# Side-chain changes in a minibinder against a Pseudomonas DUF551 protein

The target was a DUF551 domain-containing protein from Pseudomonas, and the sequence used may represent one domain of it.

Target sequence: MSFWQSIATAPKDGTEIILRRGDRVTSGAWIVWSNSESEFTSTGVYLGMVEYDSGTSWSSWDGGFTDEEPPTHWQPLPKAHAD

The site lay mainly on strands, including a stretch from I31 to F40 that mixed hydrophobic and polar side chains. Loops added further target residues, among them E16, Y46, W61 and D62.

The starting design was a 94-residue minibinder that met this surface chiefly through its first and second helices.

Starting sequence: QRRKNFPRRERRLRLEALREVLERTLEEALRAKEERSPAAFQLAHQGRNIMKDIFEVLESEEDAEEIRRFLEENPFDPDNQRRALDFVRRILRQ

Computed backbone of the complex, before any changes:
Amino acid sequence: MSFWQSIATAPKDGTEIILRRGDRVTSGAWIVWSNSESEFTSTGVYLGMVEYDSGTSWSSWDGGFTDEEPPTHWQPLPKAHAD
Amino acid sequence: QRRKNFPRRERRLRLEALREVLERTLEEALRAKEERSPAAFQLAHQGRNIMKDIFEVLESEEDAEEIRRFLEENPFDPDNQRRALDFVRRILRQ
């Protein structure tokens, strides 16, 4: 049986977990995100990415959570057992 | 974000470099996701950053709007990043 916990107890170490807000349920994690821009020489040779902003947030593959509509509950990922 | 103005040759060189970086980043993201590595989400965010750079470099407004749609729909979804990569590949073959 799955047991939902308040998001306040969720791990914020990047561990992938199941996140919920209302009927939306998806996997995600607490991550350090960055906004970066590619850097080039004056002749167009790629030098890499330069970060200009960063922060942390809940992130999911569907992009469905925001600071305004964050997950409210979580639970561990189910075990992939007897594949 | 403001689109940049470059000579056509330089614009194409930048687009080819960004195509390569996006391809490698997406491959790493998918591998990390398969391994359930925490890096997977950060690599997905980097893919989004690269798509923003592609948007700024594209010459055609119509092409740039296509990349913007991928960025608005679900910029972290590997399927959307793959579609953006394929779109850029088609532009570069022309």

All structures were modelled, and every effect on binding came from a calculation rather than an experiment. Each step altered the binder that was the running best at the time and was judged against it.

## Step 1: H to M at position 45

Changing H to M at position 45 was predicted to be deleterious. In helix 2, the binder's H45 had rested against target I31 and W33 and formed a hydrogen bond with target S59. Methionine preserved the packing but lost the bond, suggesting that a nonpolar chain could do only part of the histidine's work. The change was discarded.

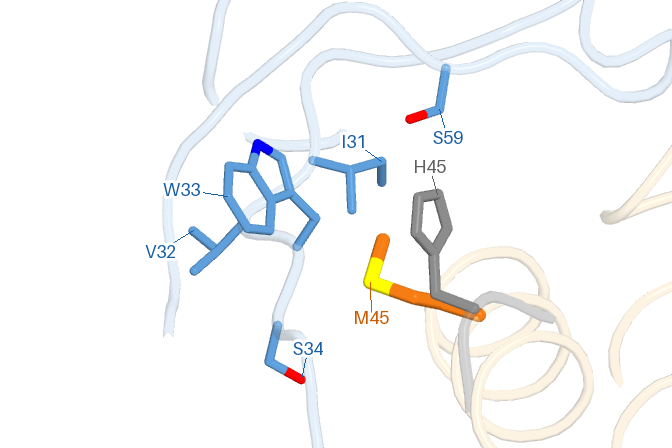
H to M at position 45, with the old side chain in gray, the new one in orange and target I31, V32, W33, S34 and S59 in blue. Dashes in these pictures mark polar contacts in a single prediction; some don't hold up in repeat predictions, and the text doesn't count them.

## Step 2: L to P at position 18 and V to A at position 21

With L to P at position 18 and V to A at position 21, the design was predicted to bind far worse. These helix 1 residues had packed against target F40 and Y46, respectively. The variant could not be placed reliably on the target, so its contacts were unknown. Proline may have disrupted the helix and alanine may have removed useful hydrophobic surface, but their effects could not be separated. Neither was kept.

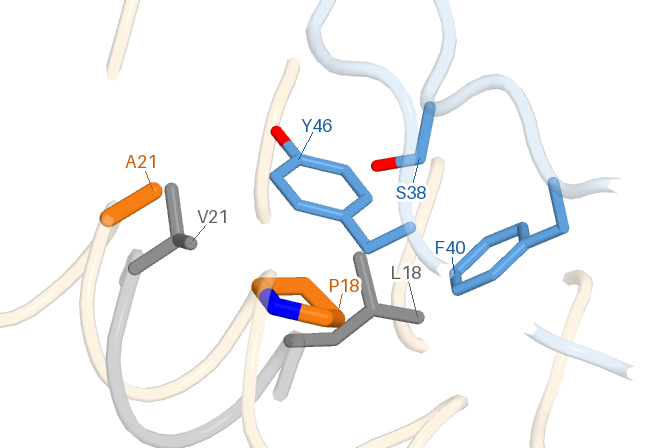
L to P at position 18 and V to A at position 21, with target S38, F40 and Y46.

## Step 3: L to F at position 18 and Q to Y at position 46

The predicted effect of L to F at position 18 together with Q to Y at position 46 was negative. Phenylalanine reached target S38 as well as F40, and tyrosine in helix 2 lay against target M49, which glutamine had only grazed. Elsewhere, binder F76 gained contacts with target W61 and G63, while the losses included the hydrogen bond from binder R48 to target N35. The larger rings may have shifted the overall fit, and the pair was dropped.

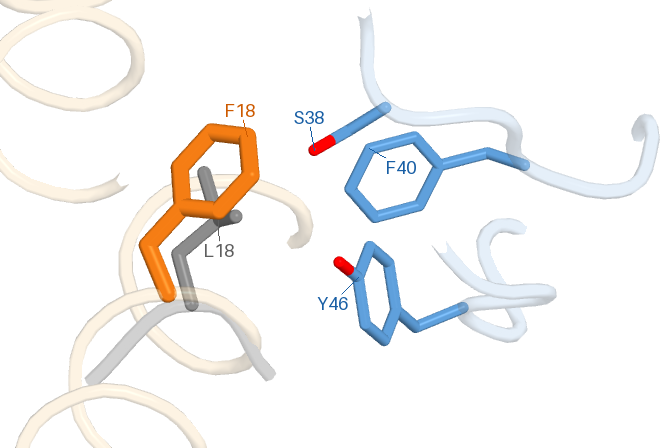
L to F at position 18, with target S38, F40 and Y46.

## Step 4: D to E at position 53

The change of D to E at position 53 was predicted to be neutral. Like aspartate, glutamate at this helix 2 position packed against target E37 and S38 and formed hydrogen bonds with the backbone and side chain of S38. The site apparently tolerated a longer side chain that retained the carboxylate. The starting design remained the running best.

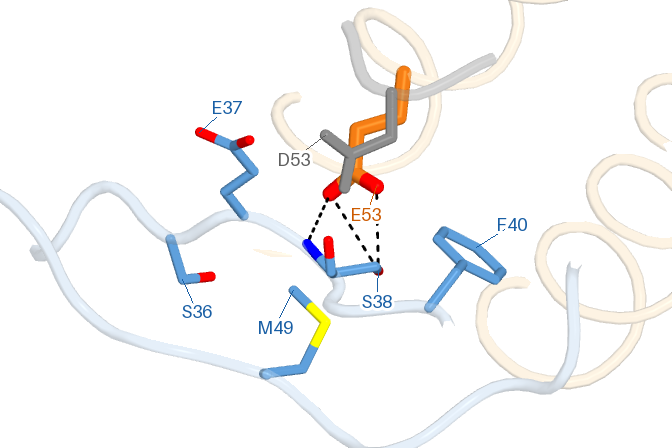
D to E at position 53, with target S36, E37, S38, F40 and M49.

## Step 5: A to G at position 44 and N to A at position 74

A design combining A to G at position 44 with N to A at position 74 was predicted to bind better. Position 44, in helix 2, lost a marginal contact with target W61. Position 74, in a loop, went from brushing target D62 to brushing W61 as well.

The clearer gains were nearby: binder P75 settled against target D62, and binder F76 made packing contact and a backbone hydrogen bond with target W61. Smaller side chains may have let the loops approach each other, although neither change could be credited alone. Both entered the running best.

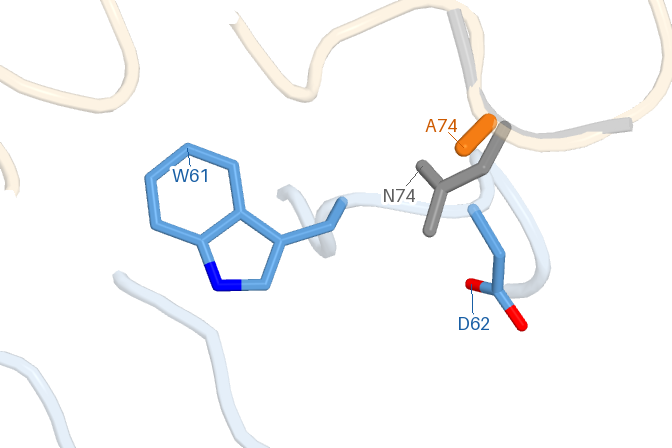
N to A at position 74, with target W61 and D62 and the old binder superimposed on the new pose.

## Step 6: L to V at position 13 and K to L at position 33

Together, L to V at position 13 and K to L at position 33 had a strongly negative predicted effect. Both lay in helix 1. Position 13 traded a glancing contact with target T43 for one with G44, and leucine at position 33 packed against target W61 as lysine had. Binder R36 lost contact with target L77, but such modest differences did not explain the size of the decline. The pair was rejected.

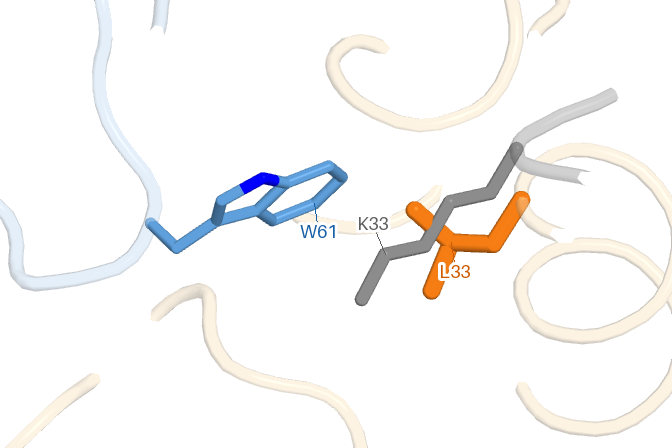
K to L at position 33, with target W61.

## Step 7: L to Y at position 18

On its own, L to Y at position 18 was predicted to be deleterious. Tyrosine kept the contact with target F40 and added S38, but packing was lost elsewhere, including that of binder N49 and D53 against target N35 and E37. As phenylalanine had also appeared in a poorer design, an aromatic ring here was perhaps too bulky for the neighbouring contacts. Leucine stayed.

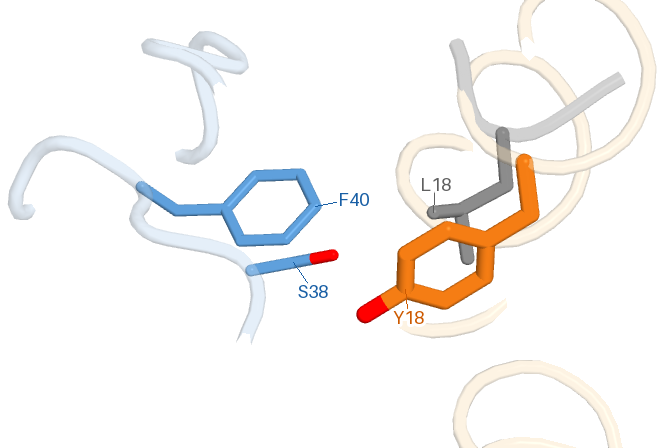
L to Y at position 18, with target S38 and F40.

## Step 8: R to M at position 14 and D to Y at position 53

The variant carrying R to M at position 14 and D to Y at position 53 was predicted to bind worse. Methionine in helix 1 maintained arginine's contact with target F40 and also reached G44. Tyrosine lay against target S38 and F40 without aspartate's hydrogen bonds, and binder R36 lost a salt bridge to target E16. These polar losses were a plausible cause, though neither change was isolated. Neither was carried forward.

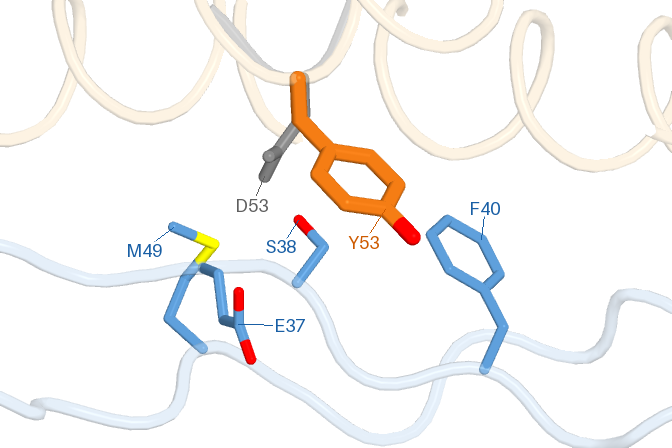
D to Y at position 53, with target E37, S38, F40 and M49.

## Step 9: F to T at position 41

For F to T at position 41, the predicted effect was negative. From helix 2, phenylalanine had covered a broad target patch formed by E16, G28, A29, I31, S59, S60 and W61. Threonine reached only I31 and S59, and was probably too small to fill the space left by the ring. Phenylalanine was retained.

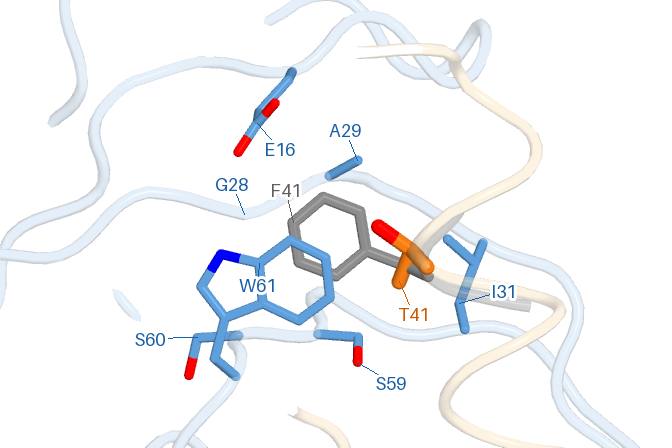
F to T at position 41, with target E16, G28, A29, I31, S59, S60 and W61.

## Step 10: R to E at position 36

After R to E at position 36, the design was predicted to bind worse. This loop arginine had formed a salt bridge with target E16 and leaned against target L77, whereas glutamate made no lasting contact. Reversing the charge probably turned attraction into repulsion, and the running best kept arginine.

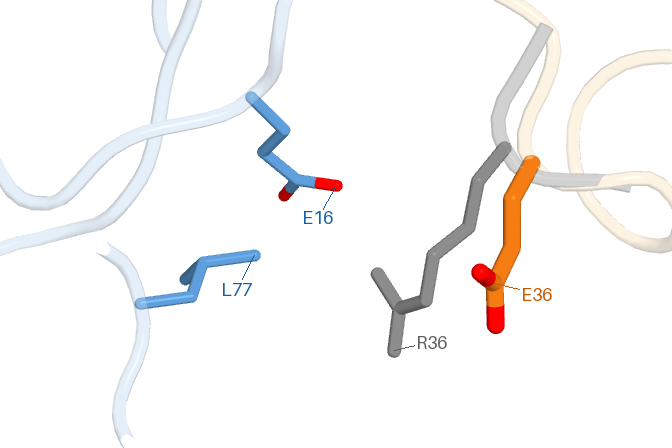
R to E at position 36, with target E16 and L77.

## Step 11: D to F at position 53

Changing D to F at position 53 was predicted to be strongly deleterious. The ring touched target S36, E37, S38 and M49, but could not replace aspartate's hydrogen bonds to S38. Taken with the glutamate and tyrosine variants, this suggested that hydrogen bonding mattered more here than wider packing. Aspartate remained.

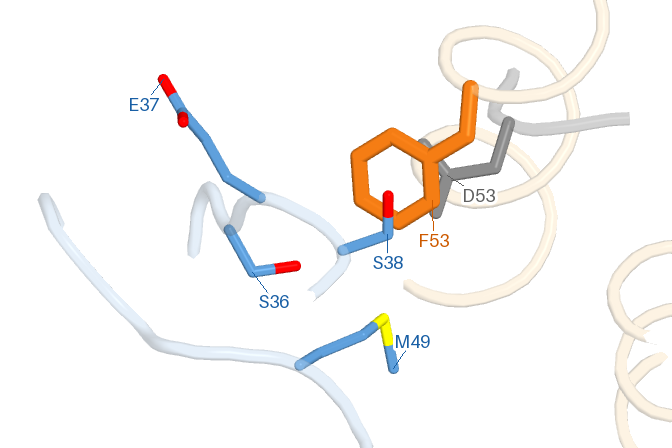
D to F at position 53, with target S36, E37, S38 and M49.

## Step 12: Q to E at position 46

The predicted effect of Q to E at position 46 was positive. The change added a negative charge to helix 2 with little difference in size, but neither residue held a stable contact with the target. The contacts therefore left the gain unexplained. This design became the running best.

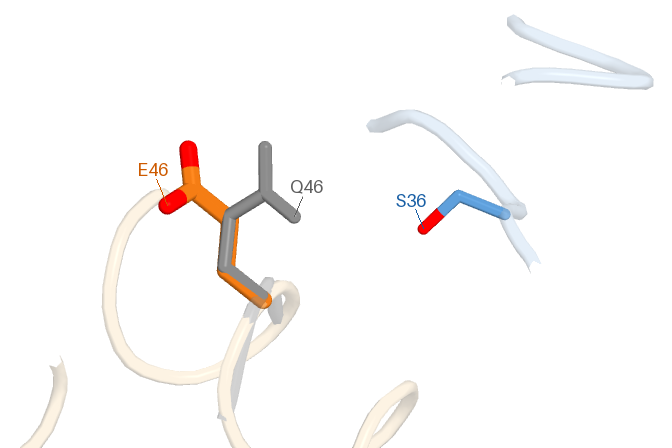
Q to E at position 46, with target S36.

## Step 13: F to G at position 76

The change of F to G at position 76 was predicted to be beneficial. This loop phenylalanine had packed against target W61 and G63 and shared a backbone hydrogen bond with W61, whereas glycine only skimmed the tryptophan.

However, binder A40 regained contact with target W61, and binder H45 exchanged its contacts with target I31 and S59 for hydrogen bonds to N35 and the backbone of S34. Removing the ring may have allowed helix 2 to settle more favorably along the strand. Glycine was carried into the running best.

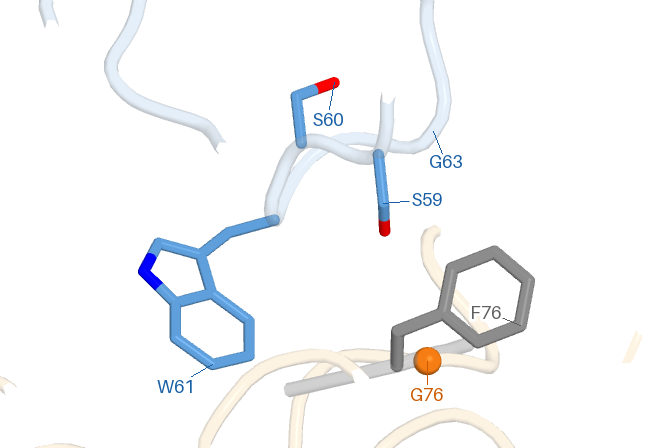
F to G at position 76, with target S59, S60, W61 and G63.

## Step 14: G to L at position 44

With G to L at position 44, the binder was predicted to bind worse. Neither residue engaged the target consistently. Although new contacts formed with target S36, binder R36, F41 and A74 lost their packing against target L77, E16 and D62, respectively. Added bulk in helix 2 may have disturbed the fit indirectly, so glycine stayed.

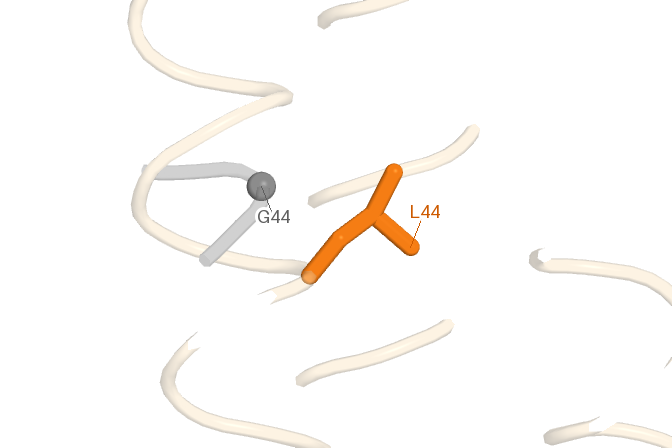
G to L at position 44, with no target residue near enough to be drawn.

## Step 15: L to R at position 13

Changing L to R at position 13 left predicted binding about the same. Leucine had only grazed target T43 and G44, while arginine formed a hydrogen bond with the T43 backbone and packed against G44. The cost of ordering a long, flexible side chain may have offset these contacts. The change was not adopted.

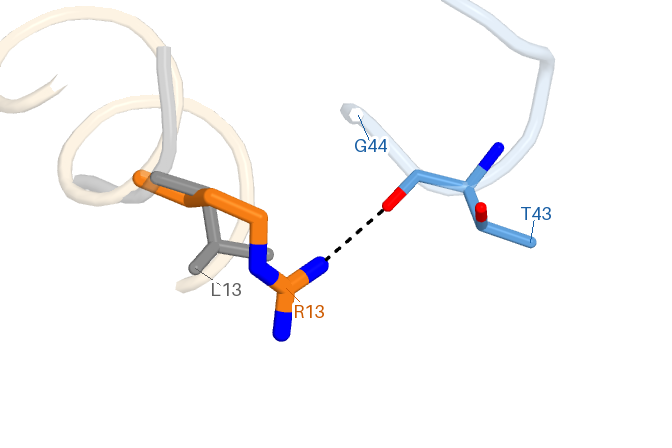
L to R at position 13, with target T43 and G44.

## Step 16: L to R at position 13 and R to E at position 24

The combination of L to R at position 13 and R to E at position 24 was predicted to be neutral. The new arginine again engaged target T43 and G44. Position 24, also in helix 1, had no persistent target contact with either charge, which probably explained its tolerance. The running best was unchanged.

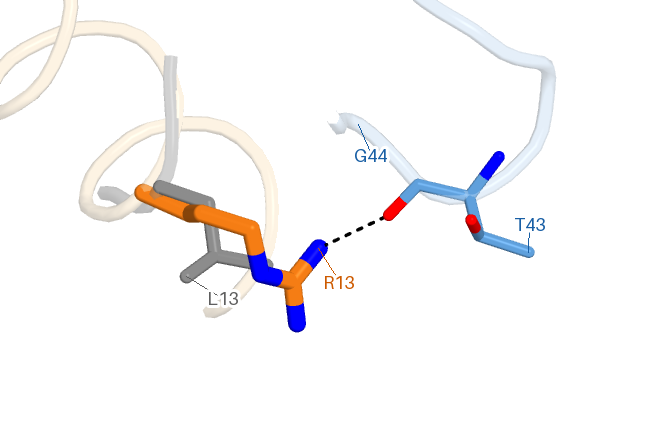
L to R at position 13 in the paired variant, with target T43 and G44.

## Step 17: R to K at position 2

The predicted effect of R to K at position 2 was negligible. The change preserved the positive charge in the binder's N-terminal loop, where neither side chain held on to the target. It was not carried forward.

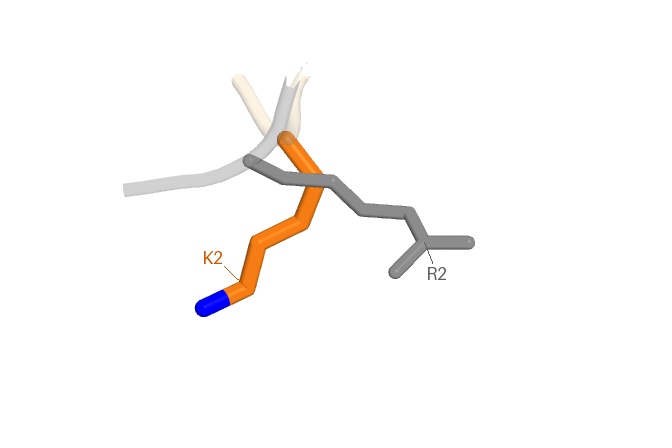
R to K at position 2, with no target residue near enough to be drawn.

## The final design and what the predictions favored

The best design overall emerged from step 13. It combined A to G at position 44, Q to E at position 46, N to A at position 74 and F to G at position 76, and was predicted to bind far better than the starting design.

Final sequence: QRRKNFPRRERRLRLEALREVLERTLEEALRAKEERSPAAFQLGHEGRNIMKDIFEVLESEEDAEEIRRFLEEAPGDPDNQRRALDFVRRILRQ

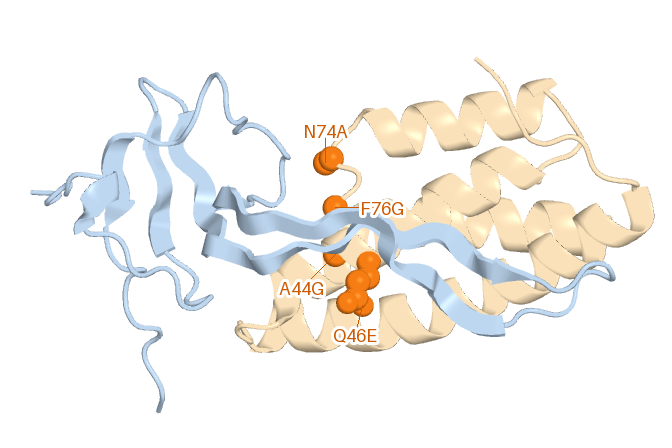
The whole final complex, with the target in pale blue, the binder in pale orange and side chains that differ from the start as orange spheres.

Helix 2 carried much of the confidently modelled interface. There the predictions favored a large aromatic residue at position 41, a hydrogen-bonding histidine at position 45 and a carboxylate at position 53 facing target S38. Binder Q42 and N49 added hydrogen bonds along the strand, but were never varied.

In helix 1, binder R14 and L18 met target F40, while binder A17 and V21 met target Y46. Leucine was preferred at position 18, and a positive arginine at loop position 36 suited target E16. Binder K33, A40, D77 and P78 surrounded target W61. The predictions also favored small residues at positions 44, 74 and 76, and glutamate at position 46.

They disfavored aromatic rings at positions 18 and 53, a small residue at position 41, methionine at position 45, bulk at position 44 and negative charge at position 36. They also weighed heavily against proline at position 18 paired with alanine at position 21, and against valine at position 13 paired with leucine at position 33.